The starting design is a 65-residue minibinder that lays its first two helices against a mostly helical patch of the target, a DsrE family protein from Halomonas.

Target: MVDDVSRLITLSRAPYDSNTLREGLDVALVAAAFGEPVTLLFQGQGVLALVKDQAAGAPGQKAVHPILAMLEMYDIDELLVAEESLLRLGLAAEQLIPAAQVISNAELAALYRGGRDILHF

Starting design: MSEEEKEEREYMKRILRLMYEYMKKSKNRNIDYFIEEAEFFYKFHPEISYDIFLELLEEVLKEMQ

The predicted pose of the binder on its target:
Amino acid sequence: MVDDVSRLITLSRAPYDSNTLREGLDVALVAAAFGEPVTLLFQGQGVLALVKDQAAGAPGQKAVHPILAMLEMYDIDELLVAEESLLRLGLAAEQLIPAAQVISNAELAALYRGGRDILHF
Amino acid sequence: MSEEEKEEREYMKRILRLMYEYMKKSKNRNIDYFIEEAEFFYKFHPEISYDIFLELLEEVLKEMQ
Repeated sequence: MVDDVSRLITLSRAPYDSNTLREGLDVALVAAAFGEPVTLLFQGQGVLALVKDQAAGAPGQKAVHPILAMLEMYDIDELLVAEESLLRLGLAAEQLIPAAQVISNAELAALYRGGRDILHF
Repeated sequence: MSEEEKEEREYMKRILRLMYEYMKKSKNRNIDYFIEEAEFFYKFHPEISYDIFLELLEEVLKEMQ
């Protein structure tokens, strides 16, 4: 079996605060374009990127939703969301796009134990 | 040039370097595929002109070969 350990990219910044979330998404697209398996974990305020019907952020910030469509084109289908982050923001899973997969604290711990290379954004 | 233009150039160059590193790791080391993906990436990030994009691409190719 080849070294195809999925890269874990964590996204914790609000889309309206900076372009850091967009940078994490671009890094994921590059990795996938060259065949590296990628898992995205949205936590903290990063979960806001997955709320339905989002408009572009403040003037000068790049919109996030067009890049989410590109994730589908590159077959990045593991868009994980930390359940605790939803609870802290007062959000329900139903407010997120259908592609979002909410995971428990136990699943989150298992994800971190999986031996993946991790990039935090 | 403006601060915004500097930031967009630096960002684009950073992504192009990352793409080049992935191309080097690939079994084929396919420079043509790298250029194709870079141009596709540029289509979704037109904050800089195509001429500036080509300048940055040339810089990355020189720096990393």

Binder Leu18, Met19, Tyr22, Met23 and Tyr33 cover a nonpolar surface around target Val30 and Phe34. Binder Phe40 and Phe44 rest on target Met70, while binder Tyr11 and His45 hydrogen-bond to target Asp26. All structures and outcomes here are computed predictions, not measurements.

## Mutant 1

What happens with F40I in helix 2 and L61I in helix 3?

Result: The pair is predicted to stabilize the complex and becomes the running best. Phe40 lies against target Met70 and Tyr74, whereas Ile40 only grazes them, and position 61 stays off the interface. These contacts don't explain the gain.

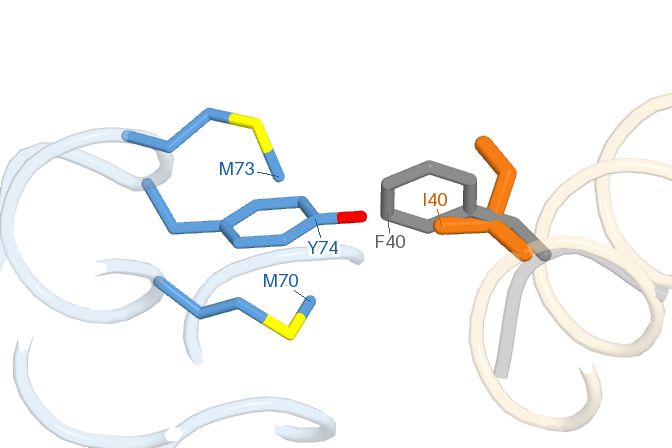
F40I beside target Met70, Met73 and Tyr74, with the old side chain gray, the new one orange and target residues blue. The close-ups each come from a single predicted structure, whose polar contacts are dashed; the discussion ignores those that don't recur across predictions.

## Mutant 2

How do Y33N and E37H, both in helix 2, fare?

Result: They are predicted to destabilize the complex and are dropped. The shorter Asn33 loses tyrosine's hydrogen bond to the backbone of target Ala33 and most of its contact with target Phe34. His37 lacks glutamate's bond to target Tyr74 here, so either change could contribute.

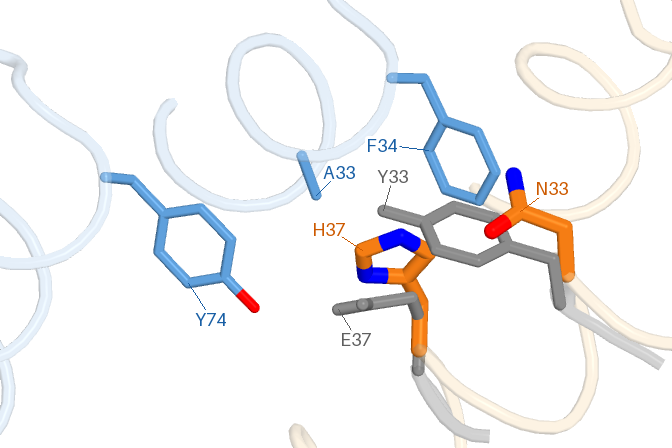
E37H and Y33N with target Ala33, Phe34 and Tyr74.

## Mutant 3

What about M12F and K25R in helix 1?

Result: This mutant is predicted to stabilize the complex, and both changes carry forward. Neither position holds a steady target contact, before or after. Binder Ile15 now meets target Asp26, and binder Phe41 trades that acid for target Leu29 and Val30, more natural partners for a nonpolar ring. The benefit may be indirect.

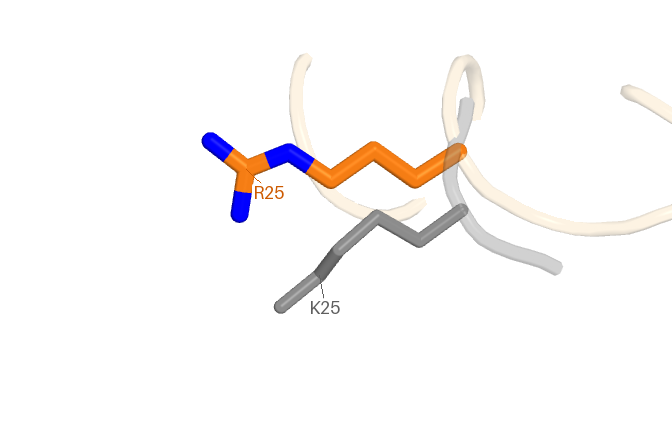
K25R, with no target residue near enough to draw.

## Mutant 4

What if Y33N comes with the loop change E47D?

Result: The combination is predicted to destabilize the complex, so the running best stands. Asp47 preserves glutamate's salt bridge to target Arg22, but Asn33 again gives up the bond to target Ala33 and hardly reaches target Phe34. That makes the missing tyrosine the likelier cause.

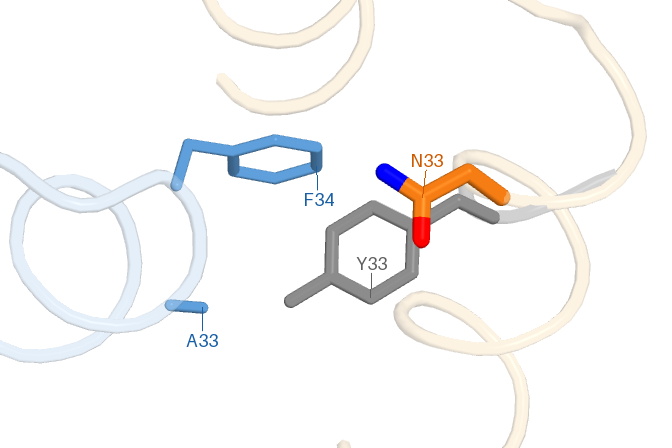
Y33N with target Ala33 and Phe34.

## Mutant 5

Where do R14K in helix 1 and E37A lead?

Result: They are predicted to destabilize the complex strongly and are discarded. Lys14 forms a salt bridge with target Glu23, which arginine only brushes. Ala37, however, cannot replace glutamate's hydrogen bond to target Tyr74, and binder Tyr22 loses its bond to target Glu36. These losses may outweigh the new bridge.

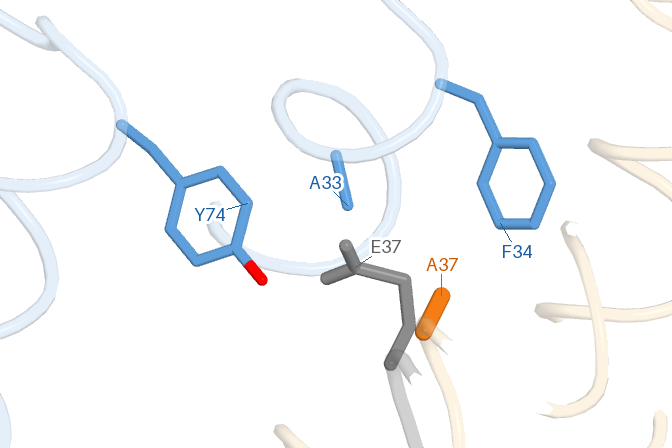
E37A with target Ala33, Phe34 and Tyr74.

## Mutant 6

What would you expect from Y11H in helix 1 with I40L?

Result: A large destabilization is predicted, and neither change stays. His11 still bonds to target Asp26 but lacks tyrosine's bonds to the backbone of target Arg22 and Glu23, perhaps for want of reach. Leu40, like isoleucine, makes only glancing contact. Helix 2 also loses its bonds to target Ala33 and Tyr74.

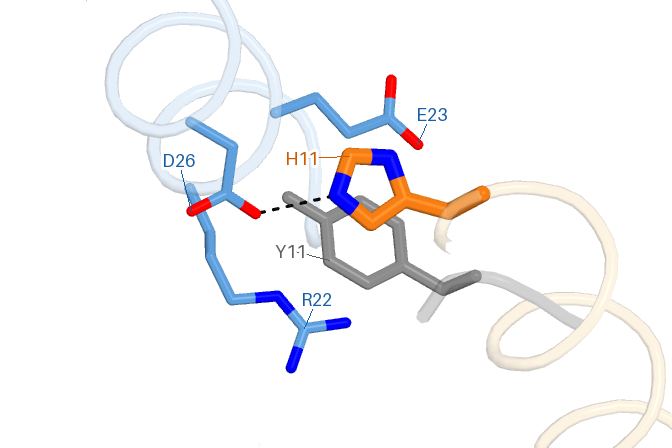
Y11H with target Arg22, Glu23 and Asp26.

## Mutant 7

And if I40L comes with Y22F in helix 1?

Result: This pair is predicted to destabilize the complex greatly and is set aside. Phe22 keeps the ring's packing but has no hydroxyl to bond with target Glu36. Leu40 settles on target Met73, while binder Phe41 leaves target Leu29 and Met70. Both the lost hydroxyl and the repacking could matter.

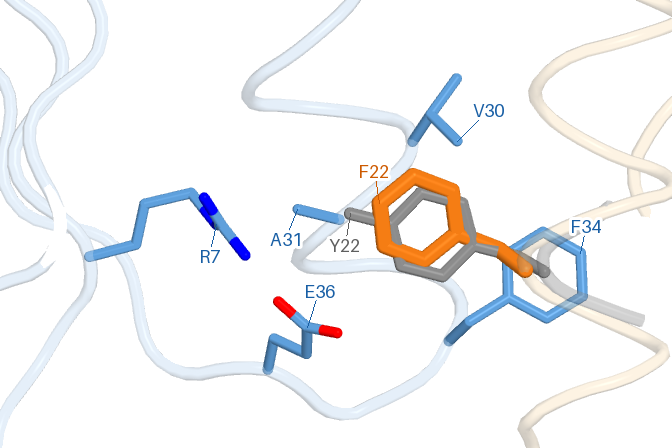
Y22F with target Arg7, Val30, Ala31, Phe34 and Glu36.

## Mutant 8

How does helix 1 take L18F and M23N?

Result: The changes are predicted to destabilize the complex sharply and are dropped. Position 18 still touches target Val27 and Val30, and position 23 still touches target Phe34, so these contacts explain little. A bulkier ring and a polar amide may fit this nonpolar surface less well.

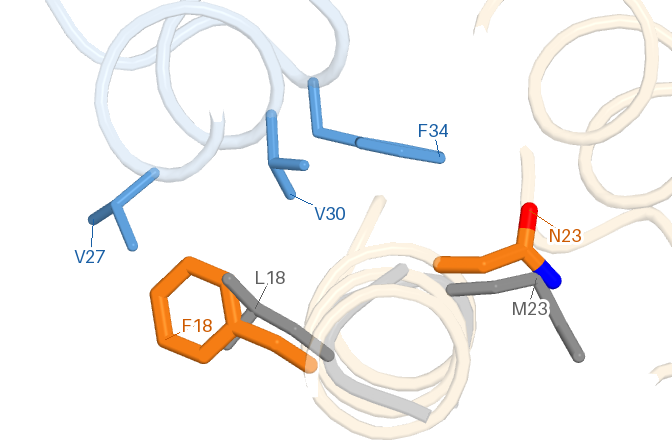
L18F and M23N with target Val27, Val30 and Phe34.

## Mutant 9

What follows from E37H with F44A, also in helix 2?

Result: Together they are predicted to stabilize the complex, giving a new running best. This time His37 keeps glutamate's hydrogen bond and packing with target Tyr74. Ala44 gives up phenylalanine's contact with target Pro66 but still meets target Met70, so a large ring seems unnecessary there. Binder Tyr22 loses its bond to target Glu36, suggesting that this bond is dispensable. Neither change can be credited alone.

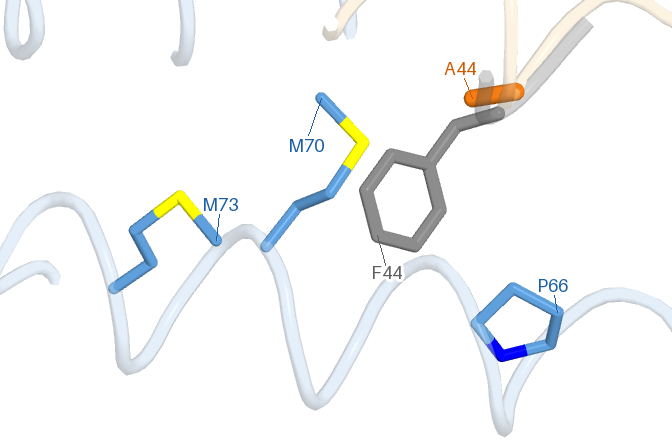
F44A with target Pro66, Met70 and Met73.

## Mutant 10

How does Y33N do alongside the loop change H45Y?

Result: The mutant is predicted to destabilize the complex and is not kept. Tyr45 retains histidine's bond to target Asp26 and adds contact with target Arg22. Asn33 once more loses its hold on target Ala33 and Phe34, and the same loss with three different partners points to Tyr33 as important.

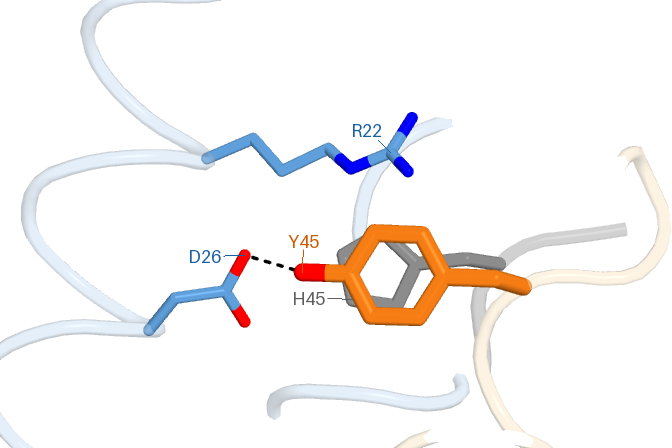
H45Y with target Arg22 and Asp26.

## Mutant 11

What do R14M and, in helix 2, F41W bring?

Result: Destabilization is predicted, leaving the running best in place. Met14 touches target Glu23 more than arginine does. Trp41 hydrogen-bonds to target Asp26 but abandons phenylalanine's contacts with target Leu29, Val30, Met70 and Tyr74. One polar bond may not repay that much nonpolar packing.

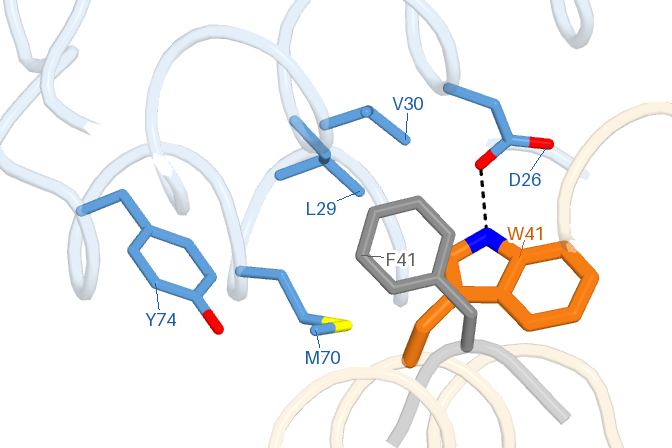
F41W with target Asp26, Leu29, Val30, Met70 and Tyr74.

## Mutant 12

Which way do E8D and M23Y in helix 1 go?

Result: They are predicted to destabilize the complex and are left behind. Neither acid at position 8 engages the target, and Tyr23 meets target Phe34 as methionine does. Binder Ala44 slips off target Met70, but the cause remains unclear.

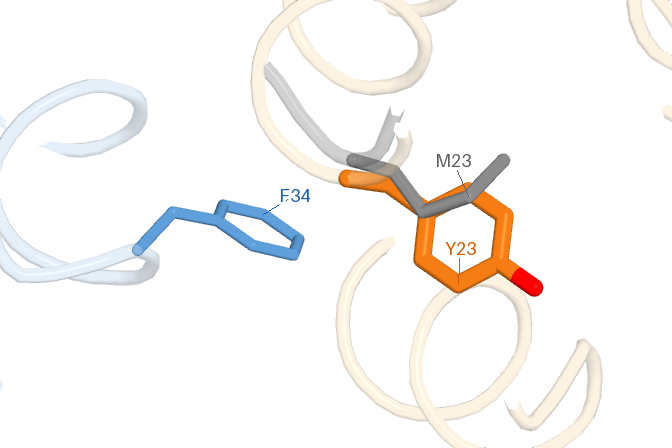
M23Y with target Phe34.

## Mutant 13

What about I15A in helix 1 and F34L in the binder's helix 2?

Result: The pair is predicted to destabilize the complex severely and is dropped. Its placement is too uncertain for new contacts to be read. In the running best, Ile15 leans on target Asp26, while the binder's own Phe34 has no lasting target contact. Shrinking both might weaken the interface, the binder's fold, or both.

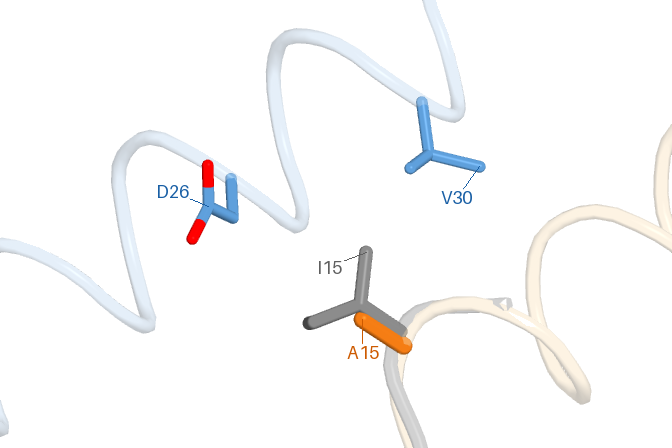
I15A, overlaid on the earlier design's pose, with target Asp26 and Val30.

## Mutant 14

What happens when L18F joins F41Y?

Result: A strong destabilization is predicted, so neither carries forward. Phe18 keeps leucine's contact with target Val27 but loses target Val30. Tyr41, like tryptophan, leaves the nonpolar cluster to bond with target Asp26, suggesting that a hydrogen-bond donor draws this ring out of place.

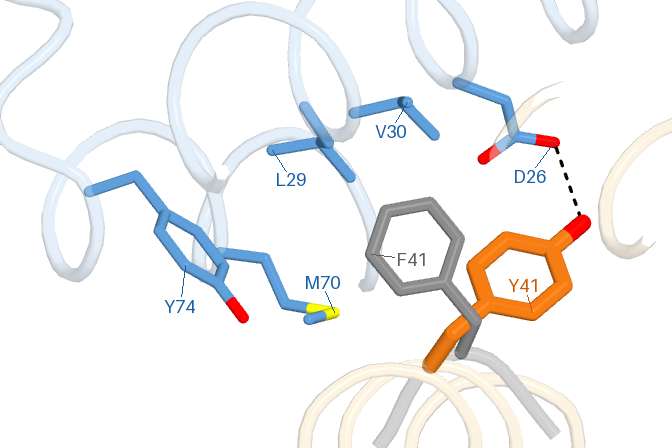
F41Y with target Asp26, Leu29, Val30, Met70 and Tyr74.

## Mutant 15

How do M23Q and E47R turn out?

Result: They are predicted to destabilize the complex greatly and are discarded. No reliable arrangement emerges. Arg47 would put a positive charge where glutamate pairs with target Arg22, and Gln23 would replace methionine with a polar group beside target Phe34. Either could plausibly hurt.

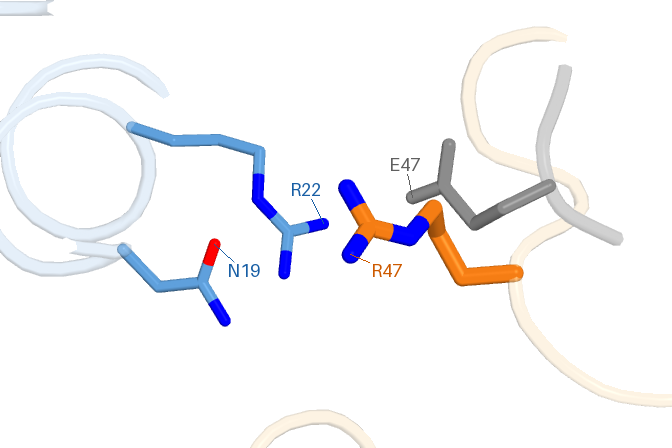
E47R with target Asn19 and Arg22.

## Mutant 16

What is the effect of L18V with H37Y?

Result: This mutant is predicted to destabilize the complex strongly, and the running best holds. The binder cannot be placed with confidence. Valine may fall short of leucine's contacts with target Val27 and Val30, and tyrosine may be too long to copy histidine's bond to target Tyr74.

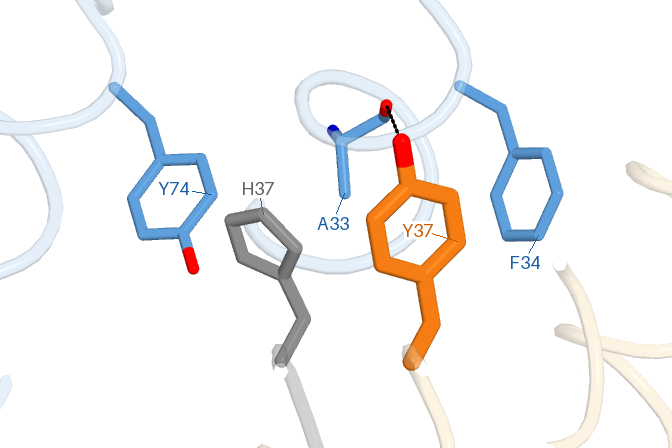
H37Y with target Ala33, Phe34 and Tyr74.

## What the target wants

The overall best is mutant 9, carrying M12F, K25R, E37H, F40I, F44A and L61I. It is predicted to form a far more stable complex than the starting design, with a confidently modelled interface.

Final design: MSEEEKEEREYFKRILRLMYEYMKRSKNRNIDYFIEHAEIFYKAHPEISYDIFLELLEEVIKEMQ

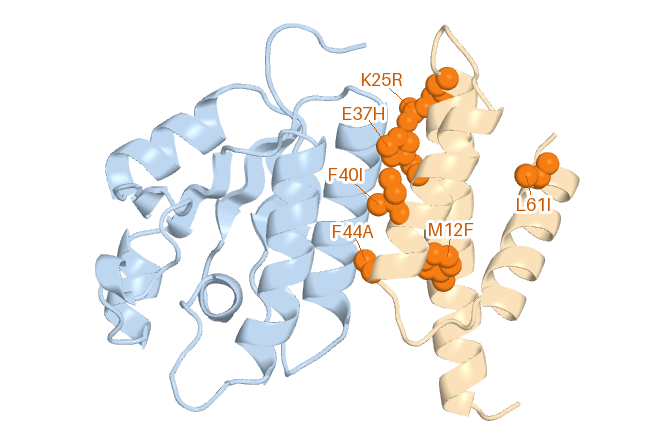
The final complex, with the target pale blue, the binder pale orange and side chains that differ from the start as orange spheres.

The predictions favor a nonpolar center: binder Leu18, Met19 and Met23 over target Val27, Val30 and Phe34, and binder Phe41 among target Leu29, Val30, Met70 and Tyr74. Binder Ile15 rests on target Asp26, and positions 40 and 44 can be smaller than phenylalanine.

Around that center, they favor rings that also form hydrogen bonds. Binder Tyr11 and His45 bond to target Asp26, binder Tyr22 to target Arg7, binder Tyr33 to the backbone of target Ala33, and binder His37 to target Tyr74. An acid at binder position 47 complements target Arg22.

Since every change comes paired with another, the cautions are inferences. The predictions argue most consistently against asparagine at binder position 33, a hydrogen-bonding ring at 41, and replacing Leu18 or Met23. Single mutants also warn against shortening Tyr11 or Ile15, removing Tyr22's hydroxyl, placing alanine or tyrosine at 37, and reversing the charge at 47.